# Reading a binding surface on an FCD domain

How do you hold on to a helical surface where greasy and charged side chains sit almost shoulder to shoulder? Cover it, and you shelter the hydrocarbon, but you may also strip water from a carboxylate that needs it. That is the problem posed by our target, an FCD domain-containing protein from Ruegeria halocynthiae.

Here is the target: MSHPTMAQIVDLFEVVSELEAFAARLAATRATDAQMAAIQIAHDQCGFLARTGDARDYFEANNVFHSAIWAATNNQALIEQIRAADKRLTPYRRQITFYPRRKQDSPSEHKQIAEALALRQPDIAQSAMRDHVMILADDALQMARDLRL

And here is our starting minibinder, 85 residues long: DDFDDDDDLLRRFMRRFNREDLLVLLRALTQLLKIVERALRRAEEDGDDDDDDGEEVKEALEEDLYRMRRLQKAYKAFLREKRRR

Predicted starting complex, target first:
């Protein structure tokens, strides 16, 4: 198993950010009302577990939130592409979740995505998701700096 | 608290969804319920802190779990009454 450089990890976050952003855009227009309700339930539980659970609980609820958005694209080809790319990124996303402030800040980032989806605003949902995932890239860089010294 | 009134409101809401829609909601609820169950189990095992904050967290998890289990049971019951859409 190779160990990617930090630059390769950031490149991967850029790819995932655009795939997830596109998924949010498509979900804003294509989600059935039930799929939208599922996204909102997952969002509410993320906020709850950010306050009451540990980082592991939050990470799992976060995965349900993102997976619900992917499913709501109703585009199997995109779902497969995101799932493959996210699998490569998951170990780093899990570590970042344990890093300071992610559990505190992530719920407000999710709220922007969830509101845009509920209002069926594809452009806003797309940019909110892109920004959210790219914050994780910045957090990964900070984590790497802290651990190398 | 009269749970019959809450059941009536939920039943009216659920009538808007066909069987496939209810399965989407049930799947999401079931995934999240398992996460809360694990969170509660960990809170019970780590409860040696036993301060007021730890007890409040455990109580909140128990209340959330109770509510989610009631919803899951209601969704399953409504699926059995099923009406195709």
């Amino acid at each position: 198993m190779s160990h990617p450089t930090m630059a390769q990890i950031v490149d991967l976050f850029e790819v995932v950010s655009e795939l997830e952003a596109f998924a949010a855009r498509l979900a804003a227009t294509r989600a059935t009302d039930a799929q939208m309700a599922a996204i909102q339930i997952a969002h509410d539980q993320c906020g709850f577990l950010a306050r009451t659970g540990d980082a592991r609980d939050y990470f799992e609820a976060n995965n349900v939130f993102h997976s619900a958005i992917w499913a709501a694209t109703n585009n199997q080809a995109l779902i497969e592409q995101i799932r493959a790319a996210d699998k490569r990124l998951t170990p780093y996303r899990r570590q970042i979740t344990f890093y300071p402030r992610r559990k505190q800040d992530s719920p407000s980032e999710h709220k922007q995505i969830a509101e845009a989806l509920a209002l069926r605003q594809p452009d806003i949902a797309q940019s909110a998701m892109r920004d959210h995932v790219m914050i994780l890239a910045d957090d990964a860089l900070q984590m790497a700096r802290d651990l190398r010294l | 608290d009269d749970f019959d009134d809450d059941d009536d409101l939920l039943r009216r809401f659920m009538r808007r969804f066909n069987r496939e829609d209810l399965l989407v909601l049930l799947r999401a609820l079931t995934q999240l319920l398992k996460i809360v169950e694990r969170a509660l189990r960990r809170a019970e095992e780590d409860g040696d802190d036993d301060d007021d904050d730890g007890e409040e967290v455990k109580e909140a998890l128990e209340e959330d779990l109770y509510r989610m289990r009631r919803l899951q049971k209601a969704y399953k019951a409504f699926l059995r009454e099923k009406r195709r859409r």

All the structures and outcomes you will meet are computed, and none has been measured.

The binder's second helix runs from the target's Ala34 and Ala38, past Gln45, to an acidic patch around Asp57 and Glu60. Its third helix lies against the target's Phe48 and Thr52. Each round makes substitutions in the template, meaning the best design so far, and is judged against it.

## Round 1: F17K

F17K versus the template: predicted to bind far more weakly. The binder's Phe17, in the loop before the second helix, rests against the target's Asp33 and Ala34. You might expect lysine to pair with that aspartate, yet the variant finds no reliable pose. Apparently a possible charge pair cannot replace the ring.

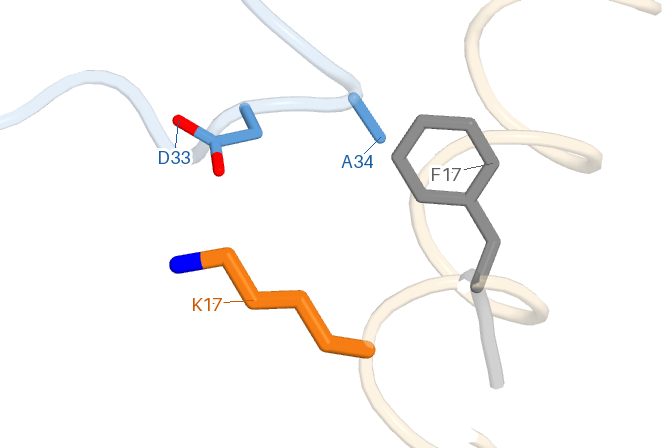
F17K laid onto the template's pose near target Asp33 and Ala34, with the old side chain gray, the new one orange and target residues blue. These views use one predicted model apiece and draw its polar contacts as dashes; the text counts only contacts that most of the models share.

## Round 2: V36D

Should the binder carry V36D, its predicted affinity will hold about steady. Valine only grazes the target's Gln45, whereas aspartate hydrogen-bonds to it. Elsewhere, binder Ile35 reaches target Leu49, and binder Leu61 leaves target Thr52. The new bond may merely repay the cost of taking aspartate out of water. We keep the template.

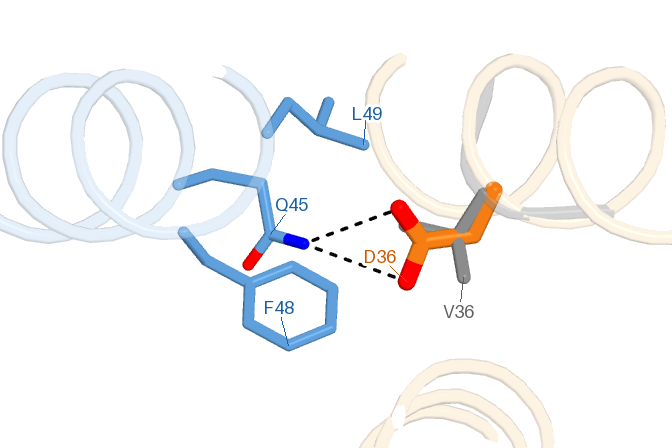
V36D with target Gln45, Phe48 and Leu49.

## Round 3: A39H

Introducing A39H sharply lowers the predicted affinity. The binder's Ala39 puts its methyl group against the target's Asp57. With histidine there, no convincing complex emerges, so I would infer that the gap is too tight for a ring.

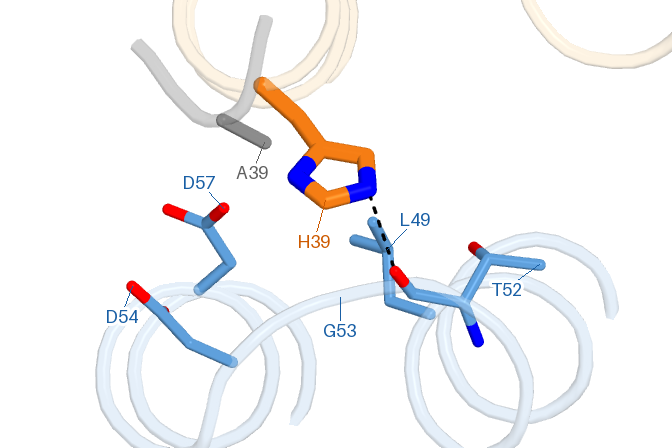
A39H with target Leu49, Thr52, Gly53, Asp54 and Asp57.

## Round 4: L32F and A60E

L32F with A60E, against the template: roughly equivalent in predicted binding. The binder's Leu32 sits among the target's Ile41, Ala42, Gln45 and Val64; phenylalanine gives up Ile41 but reaches Leu49 and Ala61. The new Glu60 keeps alanine's contact with target Phe48 and adds a salt bridge to target Arg51.

Meanwhile, binder Ile35 picks up target Leu49, and binder Met68 loses target Gln45. Gains and losses may cancel, and neither substitution is kept.

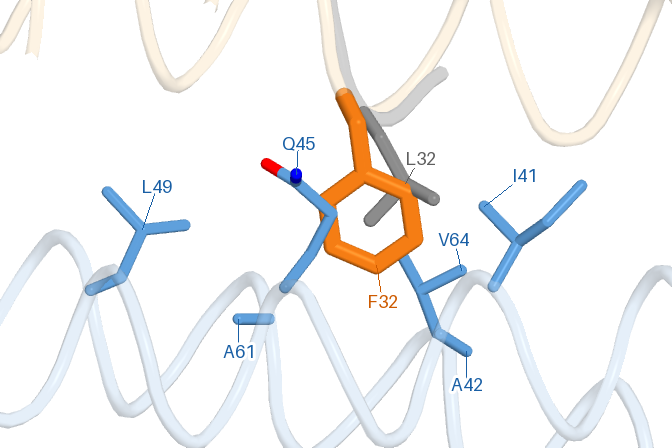
L32F with target Ile41, Ala42, Gln45, Leu49, Ala61 and Val64.

## Round 5: A39Y

Give the binder A39Y, and its predicted affinity falls steeply. Alanine's contact with target Asp57 gives way to an uncertain pose. Tyrosine, like histidine, could hydrogen-bond to a carboxylate, but that presumably means little if the ring cannot fit.

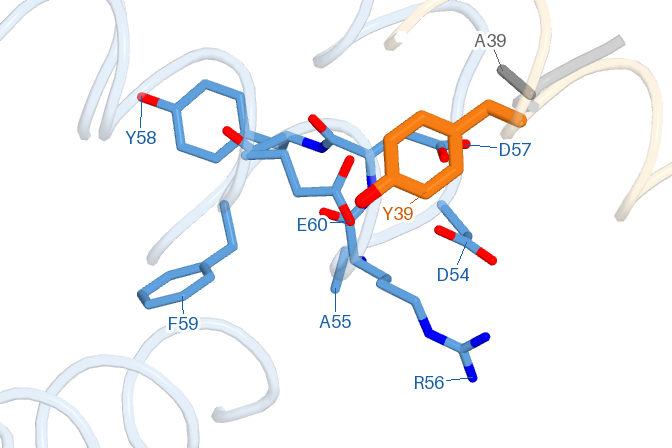
A39Y laid onto the template's pose, with target residues Asp54 through Glu60.

## Round 6: I35E

Introducing I35E greatly reduces the predicted affinity. The binder's Ile35 lies across the target's Asp57, Glu60 and Ala61, and with glutamate the complex cannot be placed with confidence. The likely trouble is twofold: we remove a nonpolar surface and push a negative charge toward an already acidic patch.

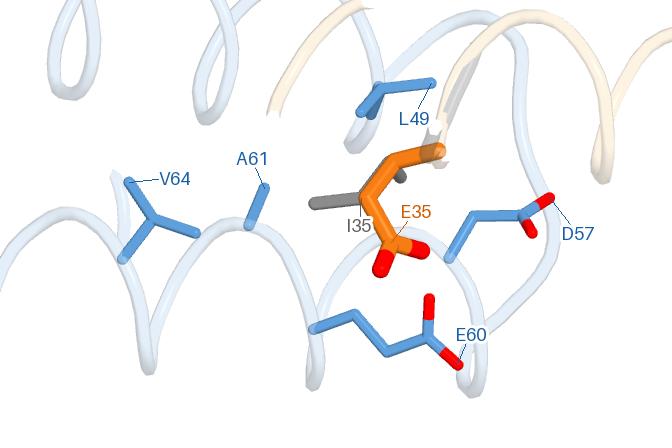
I35E laid onto the template's pose, with target Leu49, Asp57, Glu60, Ala61 and Val64.

## Round 7: F17M and L32I

F17M plus L32I versus the template: far weaker, by prediction. The binder's Met17 keeps target Ala34 but loses Asp33. Its Ile32 keeps target Gln45 and Val64 but lets go of Ile41 and Ala42. Binder Ile35 does gain target Leu49.

Both replacements are hydrophobic, so shape seems to matter: methionine lacks a flat face, and isoleucine branches closer to the backbone than leucine. We cannot say which costs more.

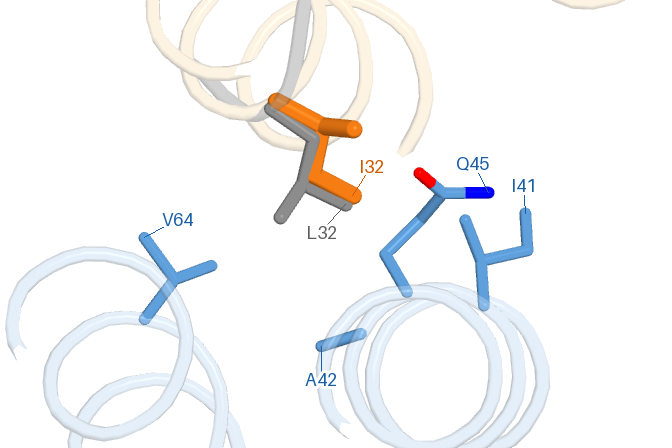
L32I with target Ile41, Ala42, Gln45 and Val64.

## Round 8: I35G and R38N

Should the binder carry I35G and R38N, its expected affinity will drop a long way. Glycine removes the side chain that covered target Asp57, Glu60 and Ala61, and can loosen a helix. Asparagine lacks the charge behind arginine's salt bridge to target Glu60. No dependable pose remains, and either change could be responsible.

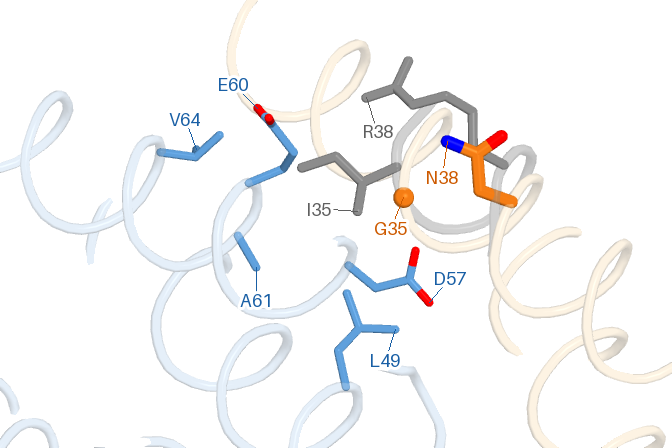
I35G and R38N with target Leu49, Asp57, Glu60, Ala61 and Val64.

## Round 9: L61G and R67I

Introducing L61G and R67I cuts the predicted affinity severely. On the binder's third helix, Leu61 leans on target Phe48 and Thr52, while Arg67 just brushes target Gln45. The variant has no well-defined placement. I suspect the loss of leucine's bulk, though the pairing prevents us from isolating it.

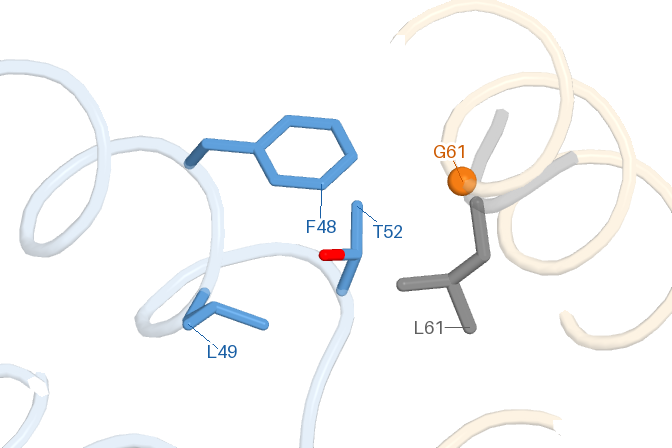
L61G laid onto the template's pose, with target Phe48, Leu49 and Thr52.

## Round 10: M68G

M68G versus the template: weaker predicted binding. The binder's Met68 rests on target Gln45, and glycine makes no lasting contact, although binder Ile35 gains target Leu49. Methionine probably contributes useful cover, helix stability, or both.

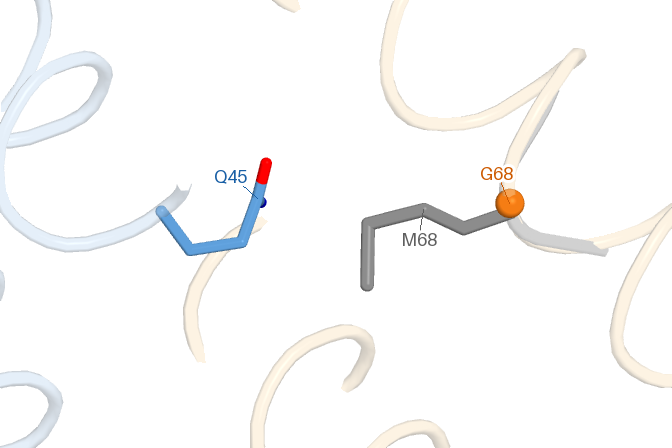
M68G with target Gln45.

## Round 11: Q31M and I35K

With Q31M and I35K, the binder's predicted affinity falls dramatically. Its Gln31 had touched target Val64, a plausible partner for methionine, and its Ile35 had faced target Asp57 and Glu60, plausible partners for lysine. Yet the pose becomes unreliable. Perhaps position 35 needs compact nonpolar bulk more than a complementary charge, though Q31M may share the blame.

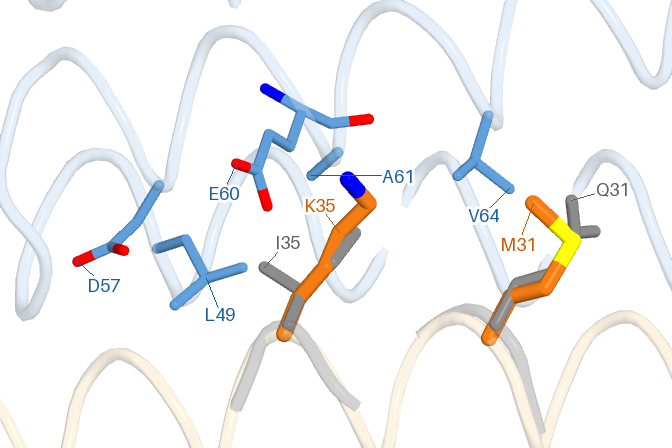
I35K and Q31M laid onto the template's pose, with target Leu49, Asp57, Glu60, Ala61 and Val64.

## Round 12: I35F

Introducing I35F brings a large decrease in predicted affinity. Isoleucine's fit against target Asp57, Glu60 and Ala61 is replaced by no trustworthy arrangement at all. This substitution stands alone and stays hydrophobic, which suggests that the space also selects for size and shape.

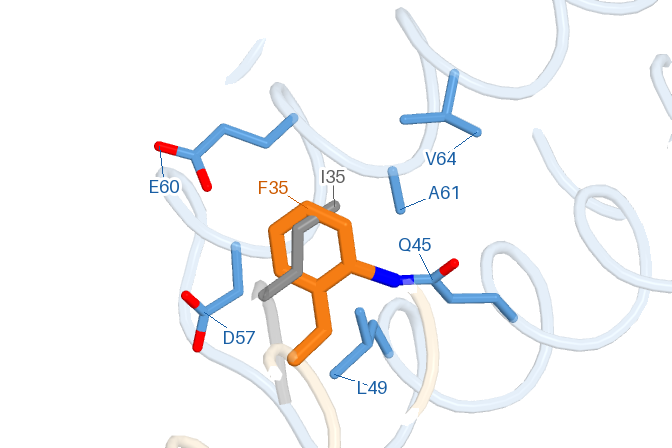
I35F with target Gln45, Leu49, Asp57, Glu60, Ala61 and Val64.

## Round 13: F17Y

F17Y against the template: much weaker in the prediction. Tyrosine touches target Asp33 and Ala34 just as phenylalanine does, so the contacts do not explain this one. All we have added is a hydroxyl. Alongside lysine and methionine, it hints that this position prefers a plain, nonpolar ring.

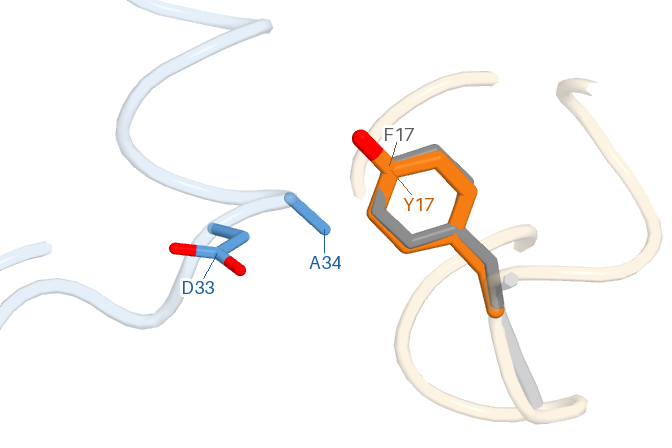
F17Y with target Asp33 and Ala34.

## Round 14: R38E and A39K

Should the binder carry R38E and A39K, its predicted affinity will plunge. The first puts a like charge where arginine paired with target Glu60. The second puts a long chain where alanine met target Asp57. No credible pose survives; repulsion and crowding are both reasonable explanations, and we cannot separate them.

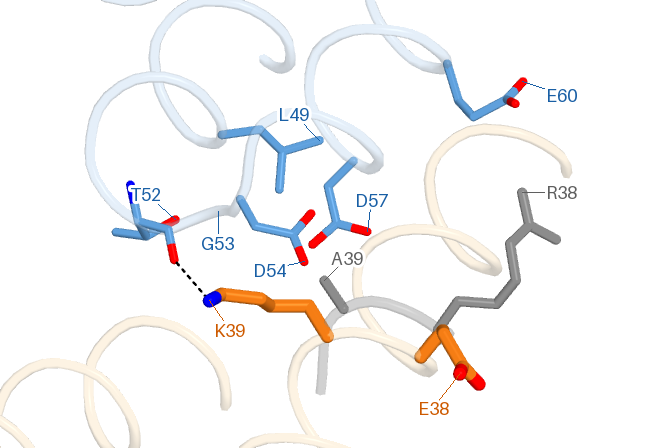
A39K and R38E with target Leu49, Thr52, Gly53, Asp54, Asp57 and Glu60.

## Round 15: D64N

Introducing D64N increases the predicted affinity. On the binder's third helix, aspartate and asparagine both hydrogen-bond to target Gln45 and lie against target Phe48. The partners are unchanged, so my explanation is an inference: a neutral amide is cheaper to shield from water beside an aromatic ring than a carboxylate is. This variant becomes the template.

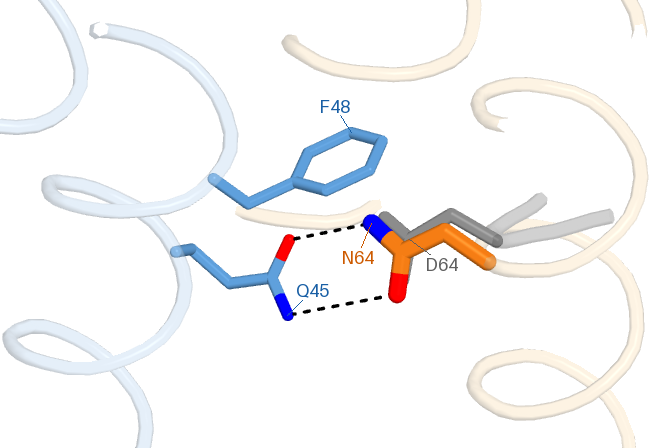
D64N with target Gln45 and Phe48.

## Round 16: A28V and L61I

A28V with L61I versus the new template: stronger predicted binding. The binder's Val28 meets target Ala38, as alanine did, but with more hydrocarbon. Its Ile61 stays on target Phe48 and gives up leucine's contact with Thr52.

A snugger fit at either spot might be the reason, but the contacts do not show it, and the credit belongs to the pair. Both join Asn64 in the template.

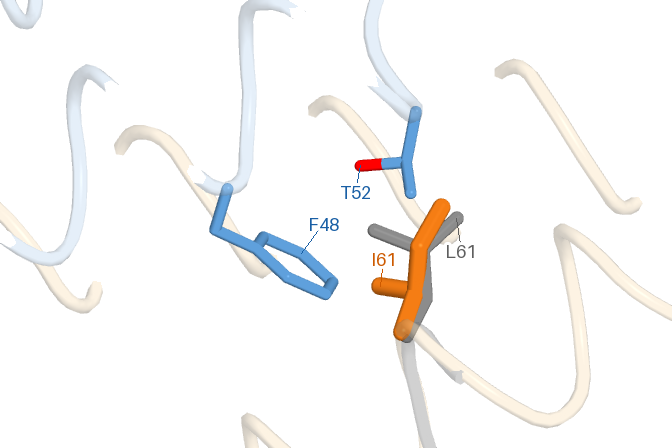
L61I with target Phe48 and Thr52.

## Round 17: V24I and R38K

Give the binder V24I and R38K, and its predicted affinity stays much the same. Isoleucine takes over valine's contact with target Gln35, lysine preserves the salt bridge to target Glu60, and binder Leu32 gains target Ala61. Unlike the asparagine and glutamate we saw at position 38, lysine retains the positive charge, which may be what counts. The template stands.

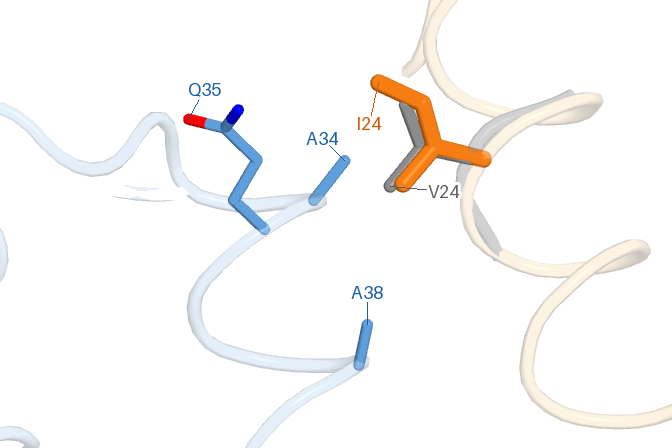
V24I with target Ala34, Gln35 and Ala38.

## Round 18: I35N and I61Y

Introducing I35N and I61Y decreases the predicted affinity. The binder's Asn35 keeps target Glu60 but loses Asp57 and Ala61. Its Tyr61 extends beyond target Phe48 to Leu49 and Thr52, hydrogen-bonding to both the side chain and backbone of that threonine, while binder Val57 loses its own contact there.

So new hydrogen bonds do not guarantee a gain. Earlier rounds make me suspect the loss of Ile35, but tyrosine's own effect is unknown. We keep neither.

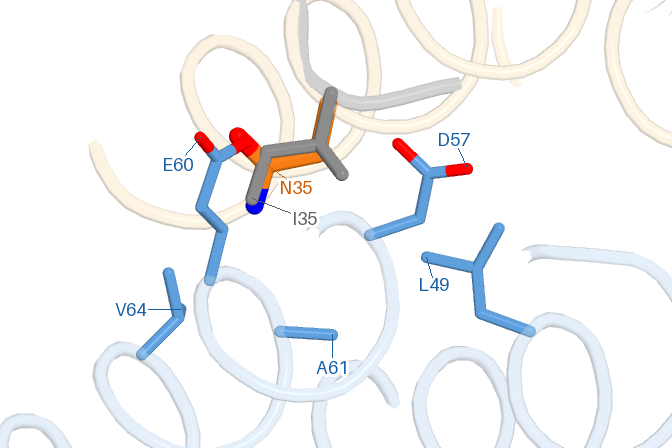
I35N with target Leu49, Asp57, Glu60, Ala61 and Val64.

## What this target wants

The best design comes from round 16 and carries A28V, L61I and D64N. It has a confidently modelled interface and is predicted to bind far more strongly than the start.

Here is its sequence: DDFDDDDDLLRRFMRRFNREDLLVLLRVLTQLLKIVERALRRAEEDGDDDDDDGEEVKEAIEENLYRMRRLQKAYKAFLREKRRR

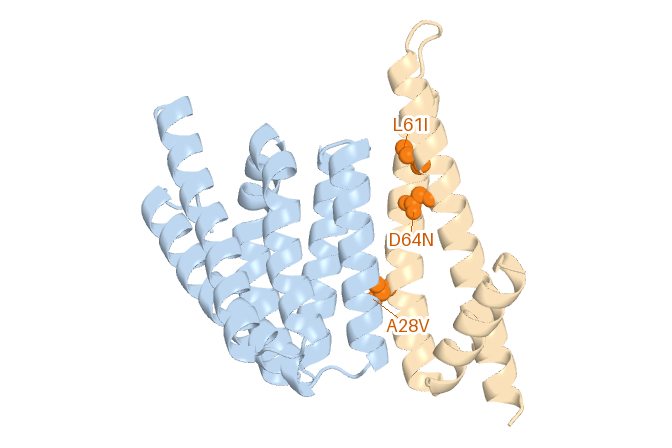
The final complex, with the target pale blue, the binder pale orange and side chains that differ from the start as orange spheres.

The predictions favor closely fitted nonpolar side chains on the binder's loop and second helix: Phe17 against target Asp33 and Ala34, Leu32 among target Ile41, Ala42, Gln45 and Val64, and Ile35 over target Asp57, Glu60 and Ala61. Position 32 accepts phenylalanine, at least alongside A60E. Binder Leu25 and Val28 cover target Ala38, and position 39 is best left as small as alanine.

Around these, the predictions favor a positive charge at binder position 38, facing target Glu60. In the final model, binder Arg16 and Arg42 also pair with target Asp33 and Asp57, respectively, though neither was varied. On the third helix, the preference is for branched hydrocarbon at 61 against target Phe48, a neutral amide at 64 and methionine at 68, these last two meeting target Gln45.

What should you avoid? The predictions argue against replacing Phe17 or Ile35, even with something similar, against bulk at 39, and against glycine at helical contact positions. Above all, they caution against adding a charge simply because its opposite lies nearby: on this surface, fit appears to come first.